# Side-chain swaps in a minibinder for a SnoaL-like domain protein

The target is a SnoaL-like domain-containing protein from Gammaproteobacteria.

Target sequence: MNNQGKQQDFAHVTAVIDKYFEGIHNGDVALLAEIFHPDAWLKVPLQRRNLKQWLADVKERSVPAQLGLPYAYRVLSVEVIHHQAMVKAYCPLFDFIYIDFLGLLKEHGRWRIVNKMYVDVKSAHIENE

Starting binder sequence: GEEALKAAIRRVVKKQGLTPYVREHSIQQIADVFVRVNPEVEDVRDLPDAEAERRIMTAIPNVLG

Co-folded model of the target and the binder:
């Protein structure tokens, strides 16, 4: 169908991303485990972490909310085509500015993050030319 | 080896003002990333200080992402 179904999918994807921001800000491993697919991977060049590894890292690191850091996360773009979604997010976290590329799938009526690629744009410049 | 690398990481974390964000568990993870990305470096002390700092600073945000 239809624009109604497409609007519902956009709203659901956006709601998942709102929970992602809440999860990273509060170090909420249970919330993050709810909205990520169990087979999800986090990726930067030469490094991969599966969801279990990343959630352990989140559990052991400092919590932005407890440090009093600003809640300043934003969605930059959302694309939804059938059961596929790609979200680009602005995530100033700790002393870094991440751009996240989040891939989501809809399975059994439920949207979950299956892929997180990311880069800190403050440290991504290799040369100041 | 590993002890020298962790010492260099702690020094960079302190110098860069990152101590509030980088716990001891993260120091080990940063060291592991450094070794994976820089397999040619047998001892971080053999690098010029500025180069060692630059490579360590590349690893830190990957761990905290």
């Amino acid at each position: 169908m239809n624009n109604q179904g497409k609007q519902q999918d956009f709203a659901h994807v956006t709601a998942v991303i709102d929970k992602y921001f809440e999860g990273i800000h509060n170090g909420d491993v249970a919330l993050l485990a709810e909205i990520f697919h169990p087979d999800a991977w986090l990726k930067v060049p030469l490094q991969r972490r599966n969801l279990k590894q990343w959630l352990a890292d989140v559990k052991e690191r400092s919590v932005p909310a407890q440090l009093g850091l600003p809640y300043a996360y934003r969605v930059l773009s959302v694309e939804v085509i059938h059961h596929q979604a790609m979200v680009k997010a602005y995530c100033p976290l700790f002393d870094f500015i991440y751009i996240d590329f989040l891939g989501l799938l809809k399975e059994h009526g439920r949207w979950r993050i299956v892929n997180k690629m990311y880069v800190d744009v403050k440290s991504a410049h290799i040369e100041n030319e | 080896g590993e002890e020298a690398l962790k010492a260099a990481i702690r020094r960079v974390v302190k110098k860069q003002g990152l101590t509030p964000y980088v716990r001891e568990h993260s120091i080990q993870q940063i060291a592991d990333v450094f070794v994976r990305v820089n397999p040619e470096v047998e001892d971080v002390r053999d690098l010029p200080d500025a180069e060692a700092e630059r490579r360590i600073m590349t690893a830190i945000p990957n761990v905290l992402g």

Every structure and binding outcome described here is computed rather than measured.

## The binder's C-terminal end and central loop

How does R23D+P61Y compare with the starting binder, the initial reference?

It is disfavored by the calculation. In the binder's loop, Asp23 gives up arginine's contact with target Arg61. In helix 3, Tyr61 keeps proline's contacts with target Phe96, Tyr98 and Asp120 and adds Val119 and Ser123, but the wider reach does not rescue the pair.

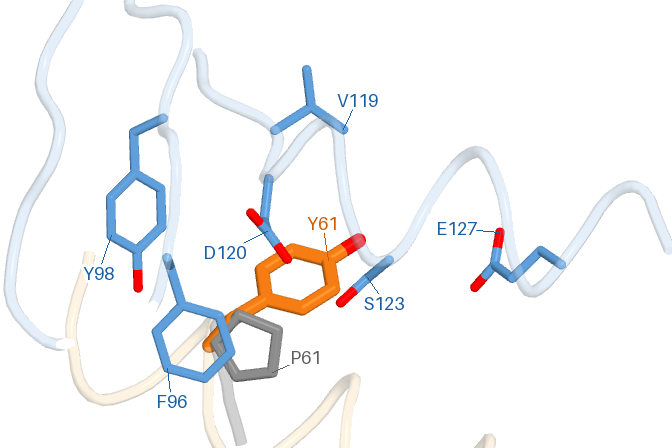
P61Y near target Phe96, Tyr98 and Asp120, with the old side chain gray, the new one orange and target residues blue. In every panel, a dashed line is a polar contact in that particular model; only those that persist from model to model count as bonds in the text.

What does R36Q+N62Y do?

It is predicted to diminish binding. Gln36, in binder helix 2, gains a hydrogen bond to the backbone of target Leu46. In helix 3, Tyr62 retains asparagine's backbone bond to target Tyr118 but loses the one to Arg49. Binder Leu64 and Gly65 also shed contacts, suggesting that the bulky ring displaces the chain's end.

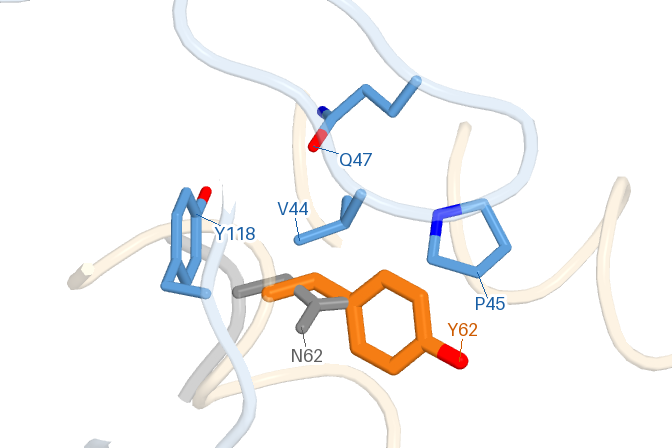
N62Y beside target Val44, Pro45, Gln47 and Tyr118.

How does P61Y+L64Q fare?

This step underperforms in silico. Binder Tyr61 again reaches target Ser123, while Gln64, like leucine, lies against target Phe94 and Phe96. A polar amide is plausibly a poor partner for those rings, although either swap could be responsible.

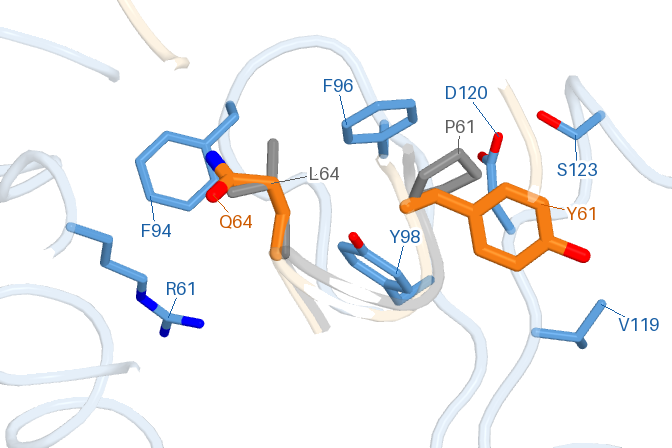
P61Y+L64Q with target Arg61, Phe94, Phe96 and Tyr98.

Does H25N+P61R change the prediction?

Hardly, and the reference stays. In binder helix 2, Asn25 adds a hydrogen bond to target Glu60. Binder Arg61 forms salt bridges with target Asp120 and Glu127 but no longer packs against Tyr98. The cost of stripping water from charged groups may cancel what the new bonds provide.

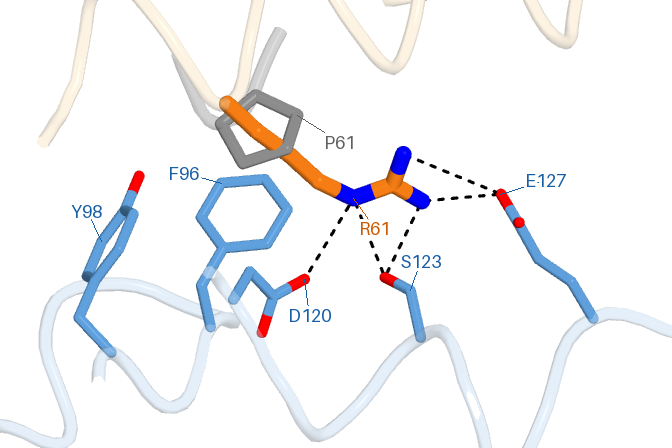
P61R near target Asp120, Ser123 and Glu127.

What comes of R23I+V33I?

The calculation finds little difference, so neither swap is kept. Binder Ile23 rests on target Glu60 instead of Arg61, while binder His25 loses its touch on Glu60. In helix 2, Ile33 meets target Gln47, which valine only grazes. These small gains and losses appear to balance.

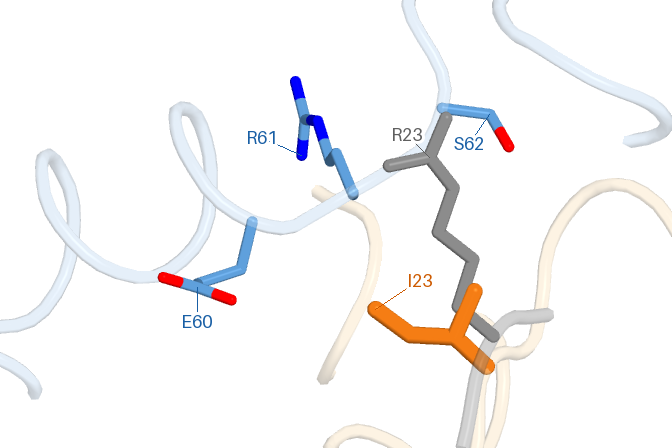
R23I beside target Glu60, Arg61 and Ser62.

How does the design respond to P61T+G65I?

The pair is disfavored by the calculation, and the binder cannot be placed reliably. In the reference, the binder's terminal Gly65 makes backbone hydrogen bonds to target Arg49, Trp54, Arg61 and Tyr98. A side chain may crowd that polar site, though the effect of Thr61 cannot be separated.

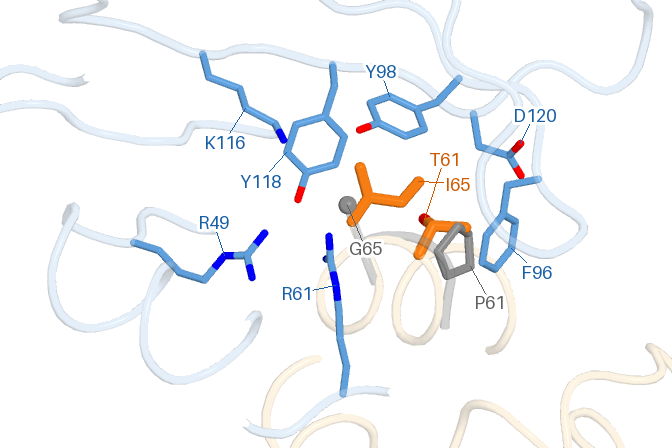
P61T+G65I with target Arg49, Arg61, Phe96 and Tyr98.

Where does R23E+L64V stand?

It underperforms badly in silico, with no dependable model of the complex. Valine may be too short to replace binder Leu64 against target Phe94 and Phe96. An acid at binder position 23 might also be repelled by nearby target Glu60, which would fit the earlier aspartate result.

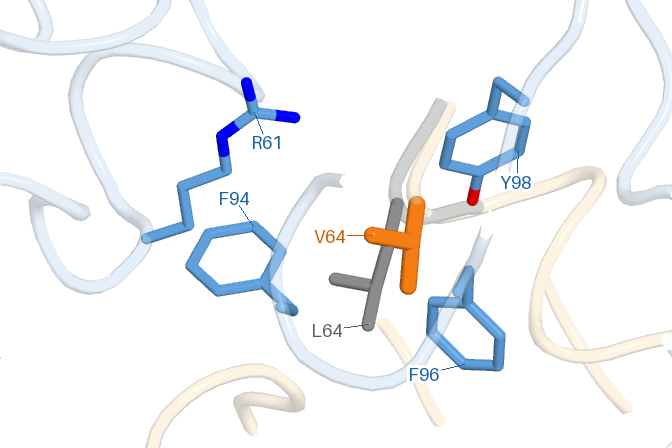
L64V near target Arg61, Phe94, Phe96 and Tyr98.

What is the effect of R23Q+H25G?

Predicted binding is about unchanged, and the starting binder remains the reference. Binder Gln23 stays against target Arg61 and adds a hydrogen bond to Ser62, while Gly25 almost leaves target Glu60. Neither the arginine's charge nor the histidine's ring seems essential.

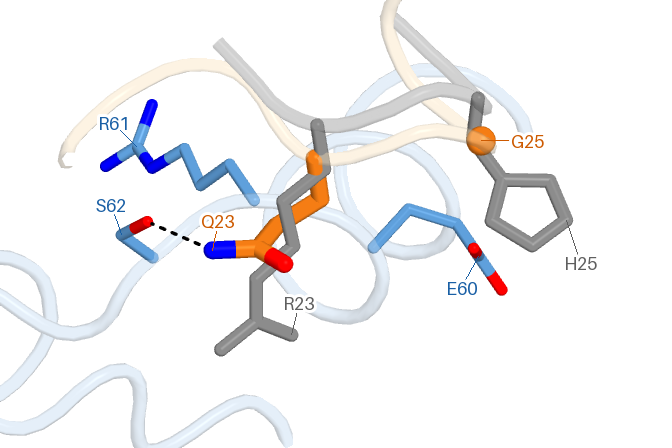
R23Q+H25G beside target Glu60, Arg61 and Ser62.

## Around the target's aromatic patch

How does V33S+L64M compare with the reference?

It outperforms it in silico, and both swaps are carried forward. Binder Ser33 hydrogen-bonds to target Gln47, and Met64 preserves leucine's contacts with target Arg61, Phe94 and Phe96. Elsewhere, binder Val37 settles against target Leu46 and binder Tyr21 gains a backbone bond to target Ser62. A hydroxyl suits glutamine's amide, and flexible methionine can mold itself to aromatic rings, so either swap may contribute.

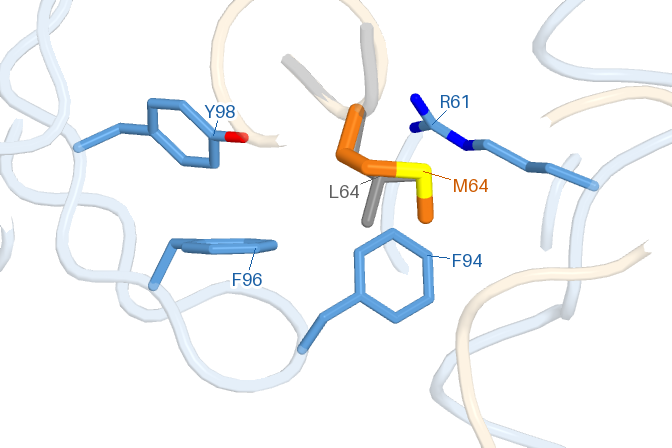
L64M with target Arg61, Phe94, Phe96 and Tyr98.

What happens with L18V+G65S?

It is predicted to diminish binding. In the binder's loop, the shorter Val18 still touches target Asp95 but no longer reaches Phe96. Binder Ser65 keeps glycine's backbone bonds, touches target Tyr98 and Tyr118, and hydrogen-bonds to Lys116. Lost hydrophobic packing or crowding at the terminus may outweigh those additions.

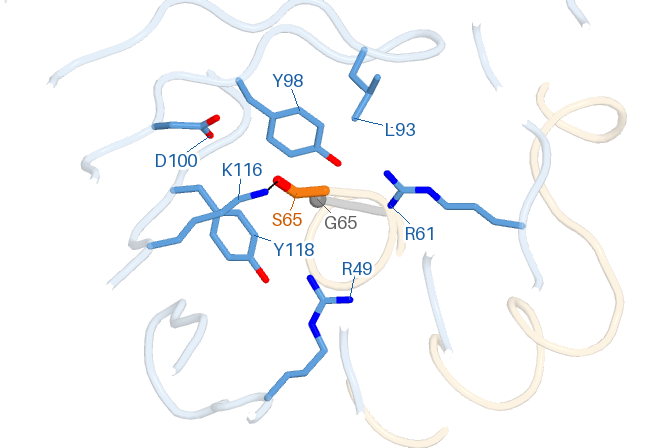
G65S among target Arg49, Tyr98, Lys116 and Tyr118.

What does the calculation make of P61S+V63Q?

It comes out roughly level and is not adopted. Binder Ser61 holds the backbone bond to target Tyr98 without proline's packing on that residue. In helix 3, Gln63 adds a hydrogen bond to target Asp57. The reference's bond from binder His25 to Asp57 gives way to one from Gln29, so the polar contacts seem rearranged to little benefit.

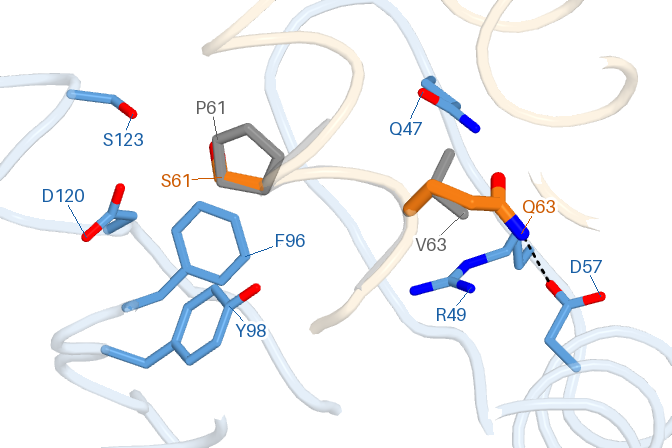
P61S+V63Q near target Arg49, Asp57, Phe96 and Tyr98.

How does P20N+H25V turn out?

The calculation disfavors it. In the binder's loop, Asn20 maintains proline's backbone bond to target Ser62. Binder Val25 touches target Glu60 but cannot hydrogen-bond to Asp57. The previous step loses that bond without harm, so the cause may instead be a floppier loop or valine's modest tendency to form helices.

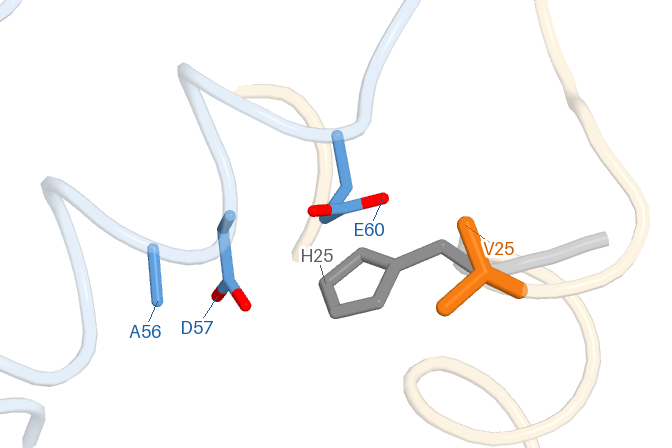
H25V beside target Ala56, Asp57 and Glu60.

What is predicted for L18V+E53W?

Binding is predicted to diminish sharply. Binder Val18 again loses target Phe96, and binder Tyr21 loses its backbone bond to target Ser62. Position 53, in binder helix 3, has no lasting contact with the target before or after. The result hints again that Leu18 matters, but the contacts do not explain the size of the drop.

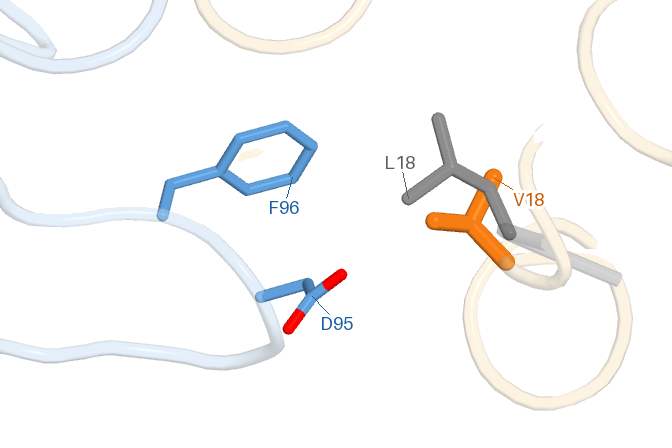
L18V next to target Asp95 and Phe96.

How does Y21N+S33N perform?

It underperforms by a wide margin in silico. In the binder's loop, Tyr21 spans target Leu67, Leu69, Phe94 and Asp95, whereas Asn21 hydrogen-bonds to Asp95 but abandons both leucines. Binder Asn33 still bonds to target Gln47, while binder Leu18, Val37 and Asn62 lose contacts. The missing ring is the likelier cause, since a small amide cannot cover this hydrophobic surface.

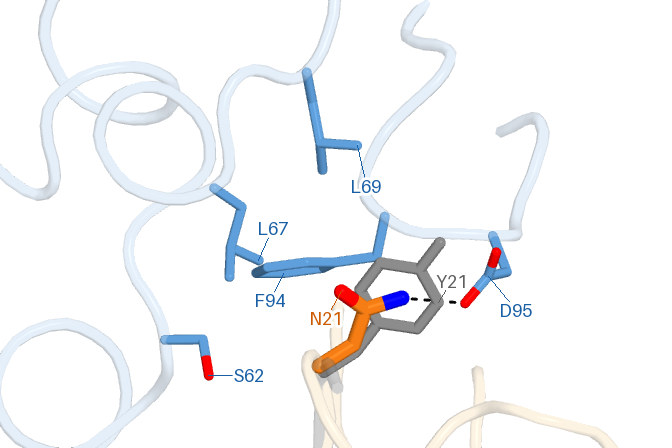
Y21N with target Leu67, Leu69, Phe94 and Asp95.

What follows from V37M+P61L?

This step is strongly disfavored by the calculation, which yields no trustworthy bound arrangement. It enlarges both binder Val37, in helix 2 against target Leu46, and binder Pro61, against target Phe96 and Tyr98. Size alone is a weak explanation at position 61, where arginine is tolerated, and the cause remains unclear.

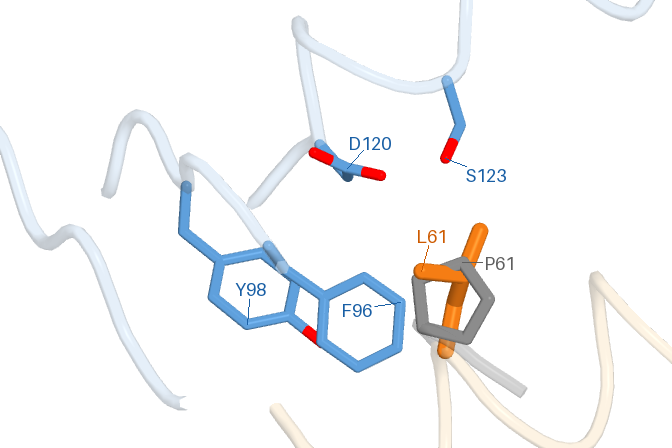
P61L near target Phe96, Tyr98, Asp120 and Ser123.

Where does Y21H+S26M rank?

It underperforms the reference severely in silico. Binder His21 keeps only Phe94 among tyrosine's target partners. In helix 2, Met26 gains packing against target Glu60 and Arg61, and binder His25 shifts its hydrogen bond from target Asp57 to Glu60. As with asparagine, a smaller, more polar residue at position 21 probably leaves too much hydrophobic surface uncovered.

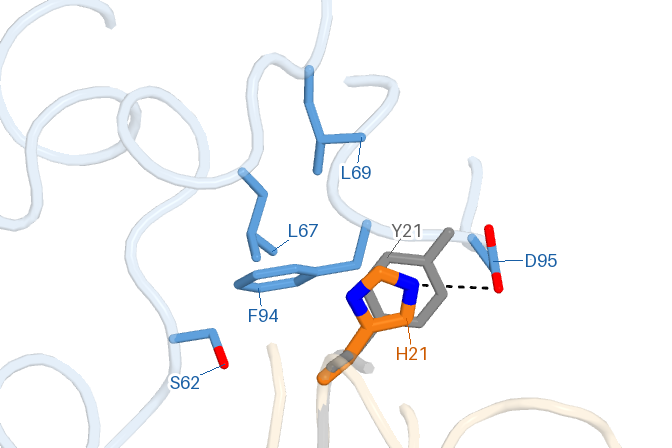
Y21H beside target Ser62, Leu67, Leu69 and Phe94.

## The target's polar surface at Gln47 and Asp57

What does H25A+R36E do to the design?

It is favored by the calculation and becomes the reference. Binder Glu36 lies against target Gln47, which arginine only brushes. Binder Ala25 gives up the bond to target Asp57, which binder Gln29 takes over, and binder Pro20 loses its backbone bond to target Ser62. Alanine may stabilize helix 2, and glutamate may suit the neighborhood of target Arg48, but neither effect is isolated.

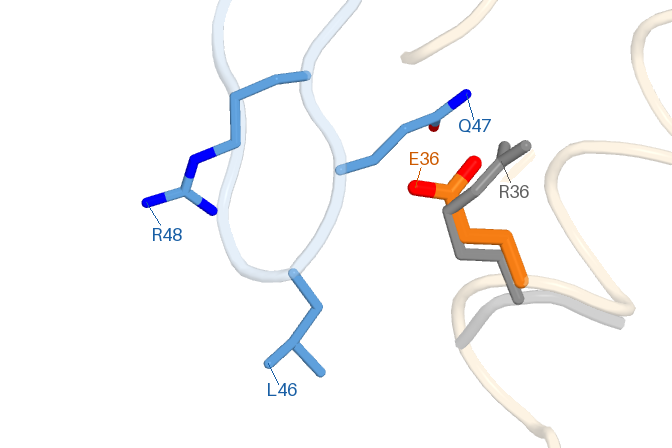
R36E near target Leu46, Gln47 and Arg48.

How does Q29R+V63W measure up?

It is predicted to boost binding, and both swaps are kept. In binder helix 2, Arg29 replaces glutamine's hydrogen bond to target Asp57 with a salt bridge. Binder Trp63 retains valine's backbone bond to target Arg49, hydrogen-bonds to Asp57, and lies across Asp57, Glu60 and Arg61. Charge pairing and the broad indole ring, with its hydrogen-bond donor, are both plausible contributors.

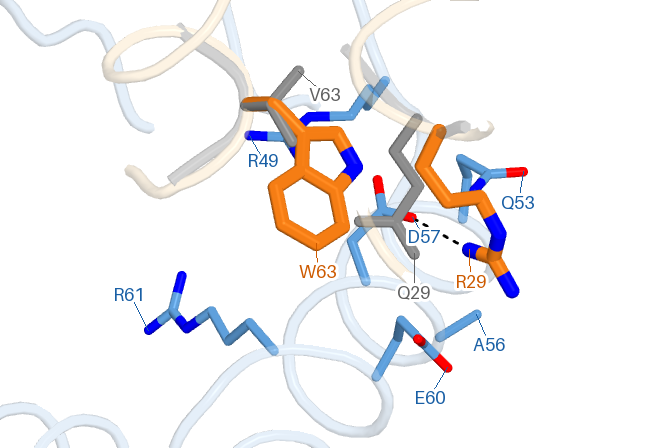
Q29R+V63W with target Arg49, Asp57, Glu60 and Arg61.

## The whole interface

The best design carries H25A+Q29R+V33S+R36E+V63W+L64M. It far outperforms the starting binder in silico, and its interface is predicted with confidence.

Its sequence: GEEALKAAIRRVVKKQGLTPYVREASIQRIADSFVEVNPEVEDVRDLPDAEAERRIMTAIPNWMG

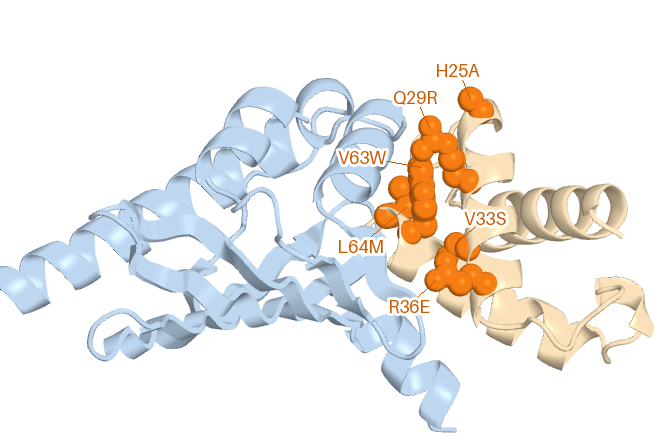
The final complex, with the target pale blue, the binder pale orange and side chains that differ from the start as orange spheres.

Because the swaps come in pairs, preferences at single positions are inferences. The predictions favor hydrophobic cover for target Leu67, Leu69, Phe94 and Phe96, supplied by binder Leu18, Tyr21, Ile60, Pro61 and Met64. They also favor preserving the backbone hydrogen bonds of binder residues 61 to 65, with a compact Asn62 and a terminal glycine.

On the polar surface, the favored binder surrounds target Asp57 with a positive Arg29 and an aromatic Trp63, and meets target Gln47 with hydrogen-bonding Ser33 and Glu36. Binder Val37 covers target Leu46, and alanine suffices at binder position 25.

The predictions argue against binders that shrink Leu18 or Tyr21, put an acid at position 23, enlarge residue 62 or 65, or place a short or polar side chain at 64. No step that replaces Pro61 is favored, even when it adds contacts.